# Edits to a minibinder against a betaproteobacterial toxin

The target is a toxin from Betaproteobacteria, or possibly one domain of it.

Target sequence: MSTQDRSPALPGEPSFYTQIAYNIAMKAVFVELPAFARHRADYFDDSAFTRLQVELMKNPEGGDLIRDSGGLRKLRFPDARRGKGKRGGLRVIYYWWDSESQFWLFTVYDKDQADDLSPEQRRTLKGLMKAELEARSRR

Starting minibinder: MKEKEEAKEFIKKALKALDDSEDYNVYIIIEVKDKVVPLRIDPSKKEYIKGFLKDLLDELEKEE

Computed backbone of the complex, before any changes:
């Protein structure tokens, strides 16, 4: 029978909050813009949405840059609800704001049910993104 | 000590993002020891989550 010795010096032991802070490995903020928020439940349950978030956190620049968008990216994501493979049906349009650890989720669509973004849609999303960046940068 | 400063900086960024995103849904995602902990923040929960983050930041600053 071994004697368990709890540390005799408890002063300086990290608080619950400090222990949480020391164990955090990955962290990010996700902001849902209106189009993504309207369509999220059509394509994601909670576990699928968490998997999307983890994939983005592991590789924030993993989505393909969209031409003439000012930095928007398109991520291919499986539609697990429909059994599609990793090249499957979802396209997630997002922006990665590196200095602020933020992902902005602009929209999502199923490539089998919708066309890719038109030039007009790209310009609109670029305008929204720039306006948000300017408002949040505040000098 | 390095992890603590990184956590404080992230918490400050998260609080600013919540202030800047009043009209949007926000998620704050943390991975702790291979577990992802999503804090979903809809409008009804924003003040609660902001309070939690402020308390967390205050406690981390006191333990300097």
């Amino acid at each position: 029978m071994s004697t368990q010795d709890r540390s005799p010096a408890l002063p300086g032991e990290p608080s619950f909050y400090t222990q949480i802070a020391y164990n955090i490995a990955m962290k990010a903020v996700f902001v849902e813009l209106p189009a993504f928020a309207r369509h999220r439940a059509d394509y994601f349950d909670d576990s699928a949405f968490t998997r999307l978030q983890v994939e983005l956190m592991k590789n924030p620049e993993g989505g393909d840059l969209i031409r003439d968008s000012g930095g928007l990216r398109k991520l291919r994501f499986p539609d697990a609800r429909r059994g599609k493979g990793k090249r499957g049906g979802l396209r997630v349009i997002y922006y990665w704001w590196d200095s602020e650890s933020q992902f902005w989720l602009f929209t999502v669509y199923d490539k089998d049910q919708a066309d890719d973004l038109s030039p007009e849609q790209r310009r609109t999303l670029k305008g929204l993104m720039k306006a948000e960046l300017e408002a949040r940068s505040r000098r | 000590m390095k992890e603590k400063e990184e956590a404080k900086e992230f918490i400050k960024k998260a609080l600013k993002a919540l202030d800047d995103s009043e009209d949007y849904n926000v998620y704050i995602i943390i991975e702790v020891k291979d577990k992802v902990v999503p804090l979903r923040i809809d409008p009804s929960k924003k003040e609660y989550i902001k309070g939690f983050l402020k308390d967390l930041l205050d406690e981390l600053e006191k333990e300097e």

All the structures and effects described here are model-based predictions, and none has been tested by experiment.

Mutant 1. The edit E63→T is made on the starting design, which serves as the baseline, the best design so far. E63, in the binder's second helix, rests against the target's T18 and hydrogen-bonds to it. The mutant ranks about level with the baseline, which stays. Threonine makes the same kinds of contact with the target's Y22 instead, so one polar contact seems simply to replace another.

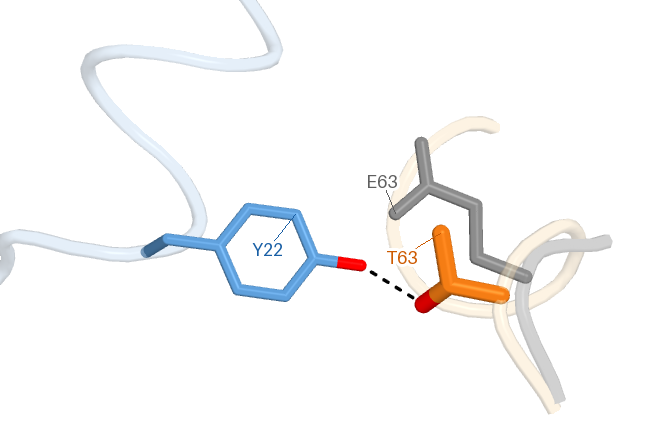
E63→T near target Y22, with the old binder laid onto the new pose, the old side chain in gray, the new one in orange and target residues in blue. Here and below, any dashes link polar atoms that lie close in one sampled model; the discussion ignores those that don't recur across predictions.

Mutant 2. F10→Q in the binder's first helix is paired with I28→Y in its first strand. F10 lies against the target's K27, A28, V29 and S101, while I28 only grazes A28 and V29. The modelled interaction gets weaker, and both edits are dropped. Q10 trades the ring's packing for a hydrogen bond to the backbone of target M26, and Y28 leans on target M26 and V29. The binder's K13 also loses its hold on target S99 and E100. Removing an aromatic cover from the target's strand could be costly, but so could crowding that strand with tyrosine, and this pair cannot separate the two.

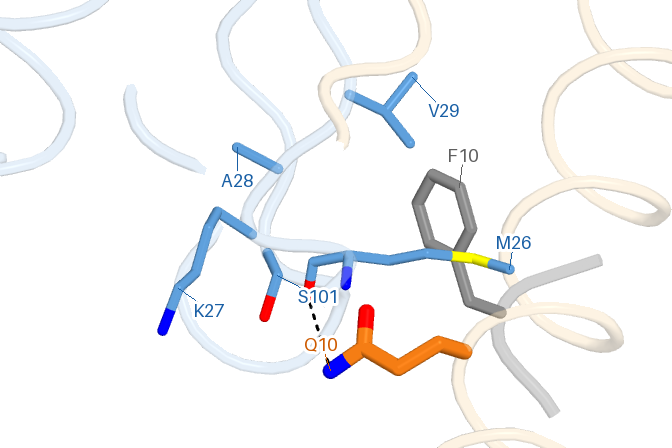
F10→Q with target M26, K27, A28, V29 and S101.

Mutant 3. R40→Y changes a residue in the binder's second strand that sits close to the target's own R40, a like charge. The mutant ranks lower and is set aside. Y40 finds no lasting contact with the target. Removing a repulsion would ordinarily help, so the contacts do not explain this result.

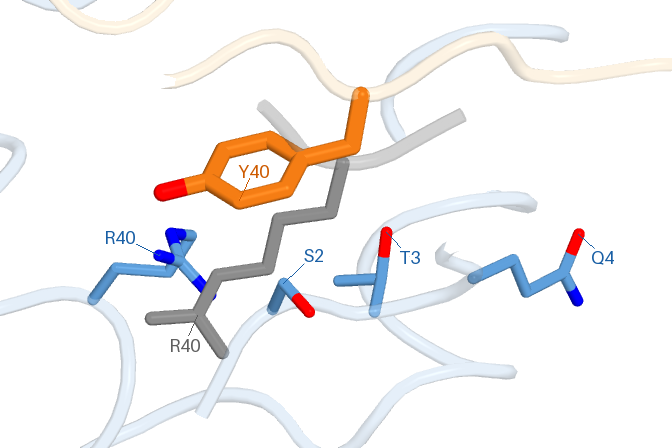
Binder R40→Y with target S2, T3, Q4 and R40.

Mutant 4. S21→Y replaces a serine in the loop after the binder's first helix, where it hydrogen-bonds to the target's R136. The edit is predicted to weaken binding and is not kept. Tyrosine touches target V31, Q102, W104 and R136 and forms hydrogen bonds with Q102 and W104, but the bond to R136 is gone. More contact need not mean a better fit: the ring may be awkward to accommodate, or the serine's bond may be worth more than its replacements.

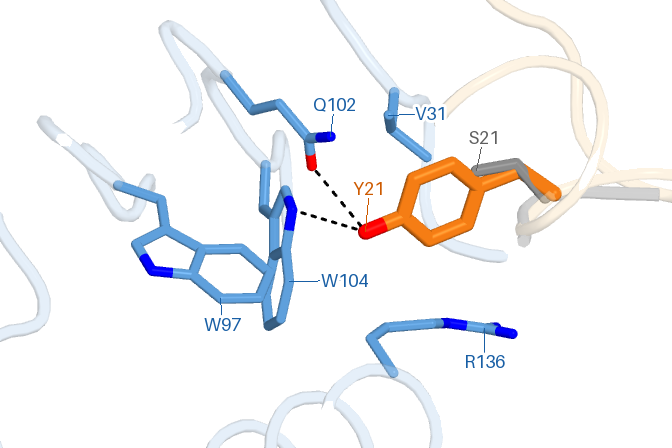
S21→Y with target V31, W97, Q102, W104 and R136.

Mutant 5. E3→R, in the binder's first helix, comes with V26→F in its first strand. E3 has no persistent partner on the target, and V26 just brushes target V29 and F30. The predicted effect is strongly negative, so the baseline stands. R3 only skims the target from Y22 to A25, while F26 presses on target V29 and V31. Farther along the strand, binder E31 loses its backbone bond and packing with target M26. A bulky ring may disturb the pairing between the binder's and target's strands, although the arginine cannot be ruled out.

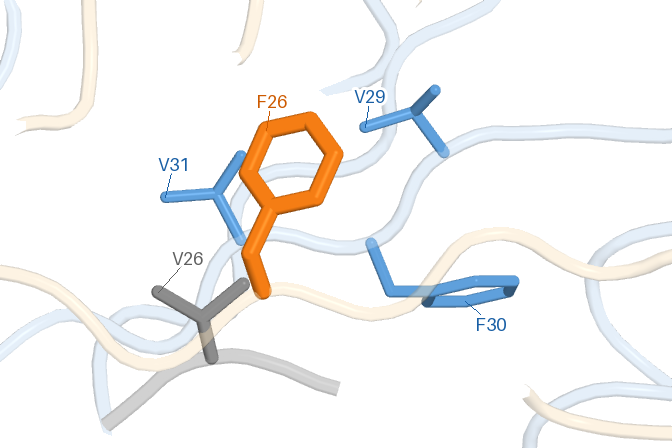
V26→F with target V29, F30 and V31.

Mutant 6. E31→D shortens an acidic side chain near the end of the binder's first strand. E31 makes backbone hydrogen bonds with target A25 and M26 and lies against M26. The modelled interaction gets stronger, and this mutant becomes the baseline. D31 keeps the bond to A25 and now rests on target K27. Binder I29 gains a backbone bond to K27, and binder F10 and I11 reach target M26. The benefit may come from this local resettling of the strands more than from the aspartate's own contacts.

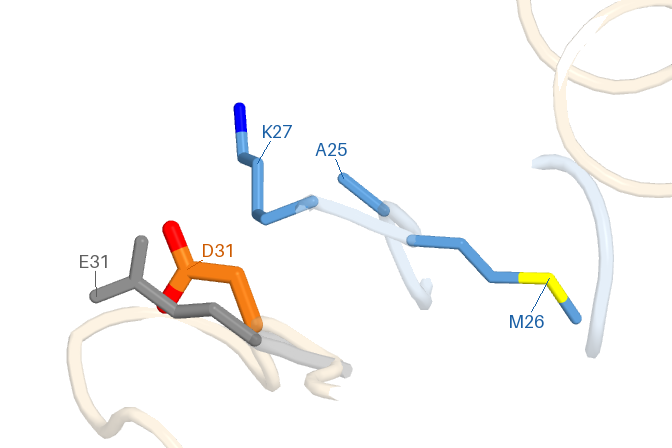
E31→D with target A25, M26 and K27.

Mutant 7. I29→V trims the middle of the same binder strand. I29 bonds through its backbone to target K27 and A28 and nestles against A28, F30 and M57. This mutant ranks higher, so the baseline now carries D31 and V29. Valine retains the bond to A28 and the packing with F30 and M57. Binder D31 gains a backbone bond and packing with target M26, while binder F10, I11 and I30 lose touch with that methionine. Valine is branched and well suited to strands, like isoleucine, and its smaller size may let the paired strands sit more comfortably.

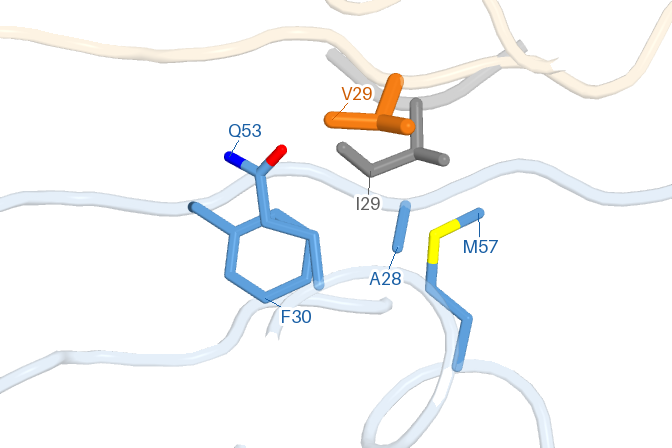
I29→V with target A28, F30, Q53 and M57.

Mutant 8. Y27→W is combined with D31→E, which restores the starting residue at 31. In the binder's first strand, Y27 makes a backbone bond with target F30 and lies against E32 and F49, while D31 pairs with the backbone of target A25 and M26 and touches M26. The pair is predicted to strengthen binding, giving a new baseline with W27, V29 and E31. W27 keeps the tyrosine's contacts, adds packing with target F30 and hydrogen-bonds to target E32, as binder N25 gives up a bond to that glutamate. E31 keeps its backbone bonds and adds contact with target A25. Tryptophan's broad ring and NH donor plausibly suit this mix of aromatic and acidic neighbors, but the gain belongs to the two edits together.

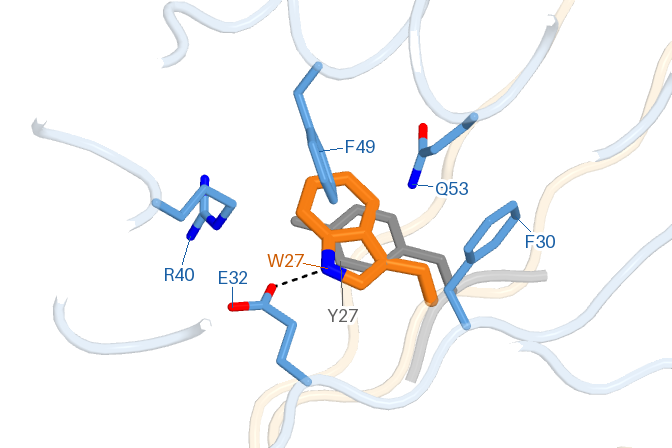
Y27→W with target F30, E32, R40, F49 and Q53.

Mutant 9. K16→R in the binder's first helix accompanies I30→V in its first strand. K16 hydrogen-bonds to the backbone of target R136, and I30 rests on target K27. The ranking hardly moves, and neither edit is carried forward. R16 switches to a salt bridge with target E100, and V30 still reaches K27. Both edits preserve the character of the side chain, which may be why little changes, though opposing effects could also cancel.

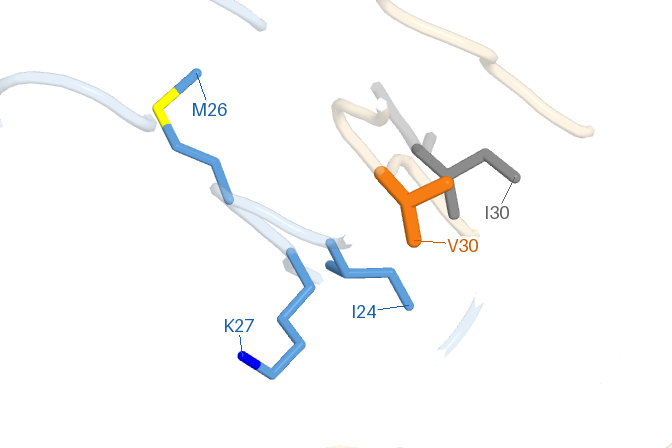
I30→V with target I24, M26 and K27.

Mutant 10. K4→Y alters a position early in the binder's first helix that, in the baseline, makes only glancing contact with target T18, A21 and Y22. The predicted effect is neutral, and the lysine stays. Y4 settles against T18 and Y22, but binder E3 loses contact with Y22 and binder E63 loses its bond to the backbone of target S15. The ring appears to redistribute contacts along this target helix without a net gain.

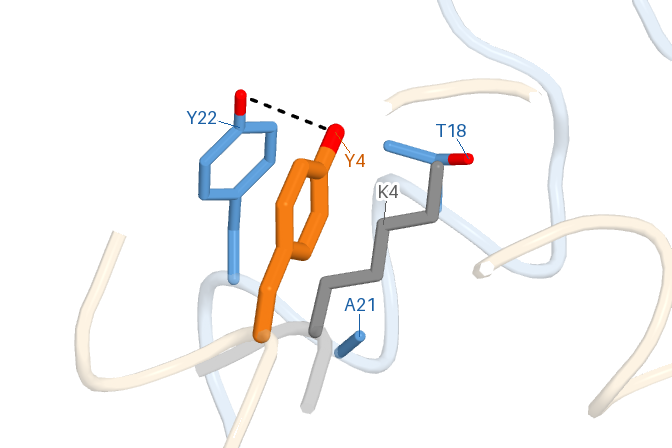
K4→Y with target T18, A21 and Y22.

Mutant 11. D20→N removes a charge at the end of the binder's first helix, where D20 lies against target R136 and R139 and forms a salt bridge with R139. The modelled interaction is essentially unchanged, as is the baseline. N20 loses the R139 contact but stays against R136 and bonds to it through the backbone, while binder K16 picks up a salt bridge with target E100. R139 is the target's last residue and probably mobile, so a bridge to it may be easy to replace.

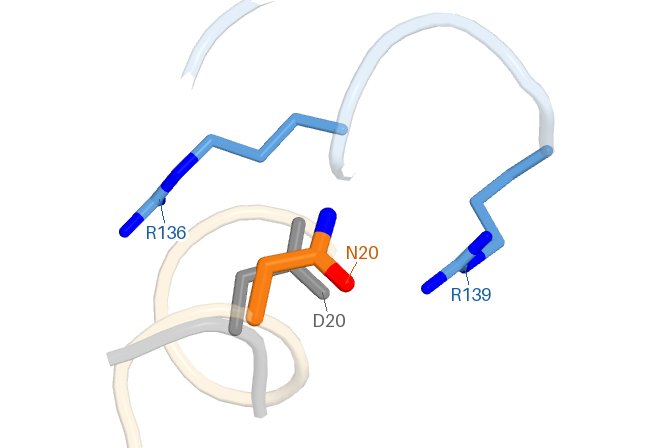
D20→N with target R136 and R139.

Mutant 12. A17→V enlarges a residue in the binder's first helix that lightly touches target V29, Q102 and R136. The mutant ranks much lower and is discarded. Valine presses against target V29 and Q102, and contacts shift as far away as binder I30 and E31, which lose their packing with target K27 and A25, respectively. Alanine's light touch may mark a tight space with no room to spare. Valine is also less favorable in a helix, which could add to the cost.

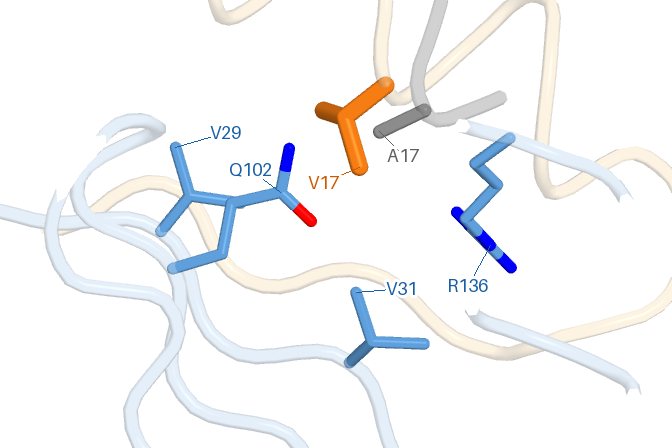
A17→V with target V29, V31, Q102 and R136.

Mutant 13. L60→R puts a charge into the binder's second helix, where leucine sits against target Y17 and T18. The predicted effect is negative, and L60 is retained. Arginine gives up that packing for a hydrogen bond to the backbone of target A21. Binder E3 and A7 also lose contact with target Y22 and A21, respectively. This face of the target helix seems to prefer a nonpolar partner, and a backbone bond apparently does not make up the loss.

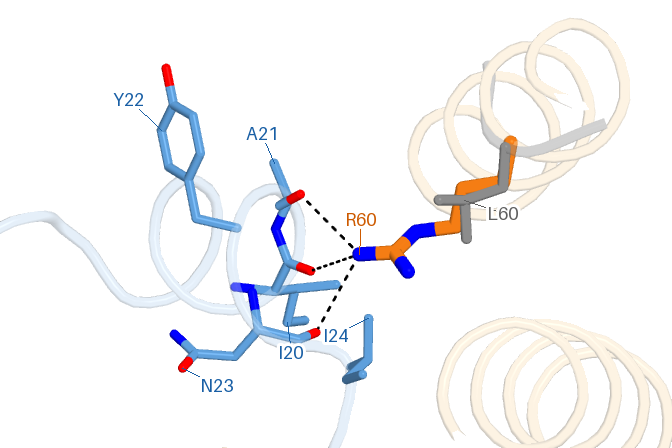
L60→R with target I20, A21, Y22, N23 and I24, the old binder laid onto the new pose.

Mutant 14. N25→D adds a charge in the loop just before the binder's first strand. N25 lies against target E32, and their backbones hydrogen-bond. Predicted binding holds about steady, so the baseline keeps asparagine. D25 preserves those contacts and forms a salt bridge with target R40, but it also brings a negative charge close to E32. The attraction and repulsion may roughly cancel.

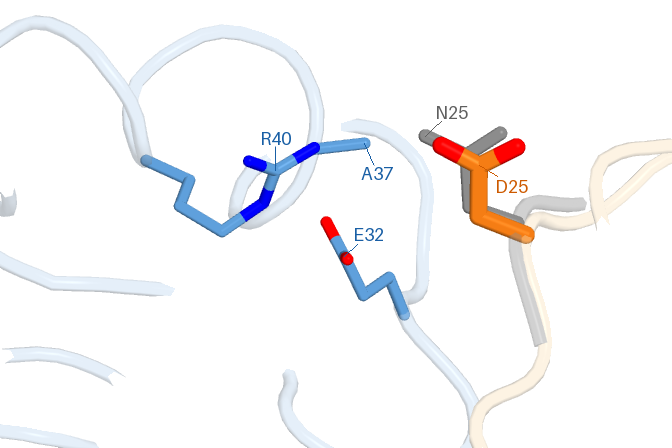
N25→D with target E32, A37 and R40.

Mutant 15. I28→R changes a residue in the binder's first strand that makes only faint contact with target A28. The edit is predicted to weaken binding sharply and is rejected. The model cannot place this mutant on the target with confidence, so no new contacts can be described. Isoleucine may support the binder's own fold or hold its strand in position, a role poorly suited to a long, charged side chain. That would also fit the lower rank of mutant 2, which put tyrosine here alongside another edit.

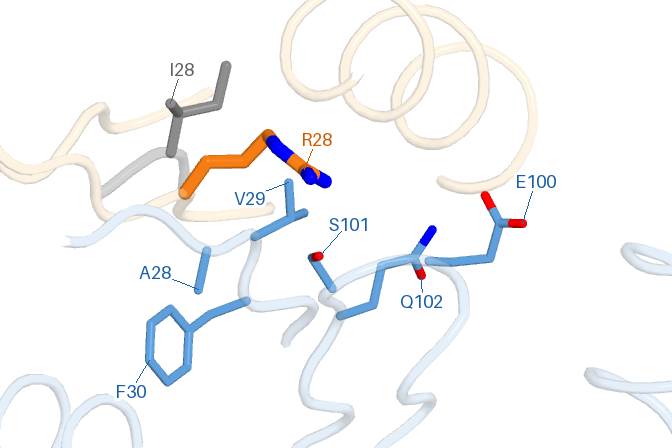
I28→R overlaid on the baseline's pose, with target A28, V29, F30, E100, S101 and Q102.

Mutant 16. K16→R now appears alone, replacing the binder lysine that bonds to the backbone of target R136. It ranks about the same as the baseline and is not adopted. R16 again forms a salt bridge with target E100, and binder K13 gains a hydrogen bond to target S101. Either basic residue seems able to find a partner here. Since mutant 9 also ranks level, its I30→V edit is probably close to neutral too.

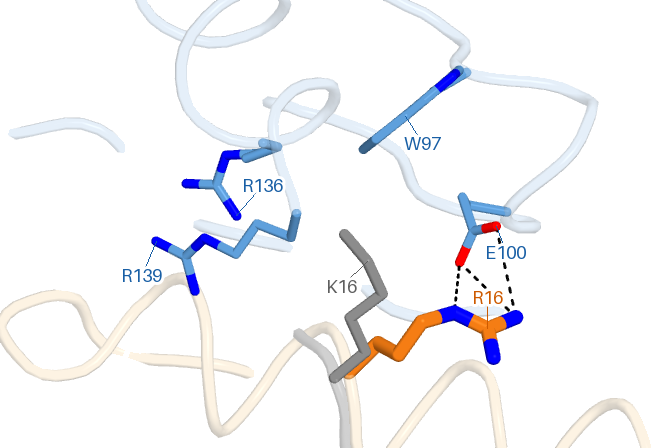
K16→R with target W97, E100, R136 and R139.

The best design overall is mutant 8, which ranks far higher than the start and has a confidently predicted interface. Because position 31 returns to glutamate, it differs from the start only by Y27→W and I29→V.

Final minibinder: MKEKEEAKEFIKKALKALDDSEDYNVWIVIEVKDKVVPLRIDPSKKEYIKGFLKDLLDELEKEE

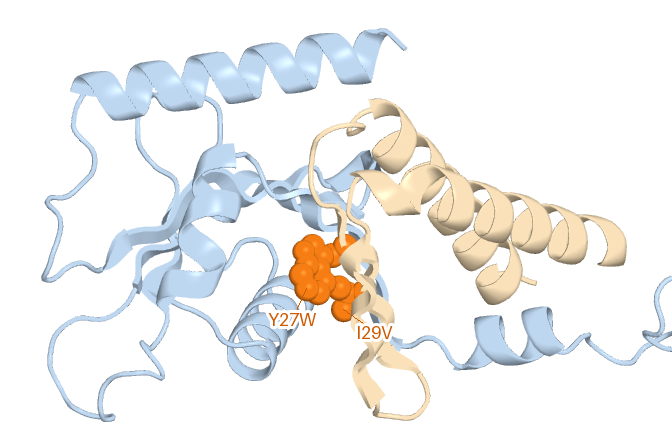
The whole final complex, with the target in pale blue, the binder in pale orange and the side chains that differ from the start as orange spheres.

Against this target, the predictions favor a binder strand that pairs with the target's backbone from A25 to E32, through binder positions 25, 27, 29 and 31. The preferred combination has a large aromatic side chain at 27, reaching target F30, E32 and F49, and a compact branched one at 29, against target F30 and M57. Position 31 can hold either acidic residue, with the better choice possibly depending on its neighbors.

Around that strand, the predictions favor keeping a small alanine at binder position 17, a serine at 21 to bond with target R136, and a nonpolar leucine at 60 against target Y17 and T18. Binder F10 over the target's strand and V26 are also worth keeping, though each is changed only as part of a pair. The binder's R40 fares better than tyrosine for reasons that remain unclear, while positions 4, 16, 20, 25 and 63 tolerate the edits tried. The changes to avoid are extra bulk at 17 and 21, and probably at 26, and arginine in place of the hydrophobic residues at 28 and 60.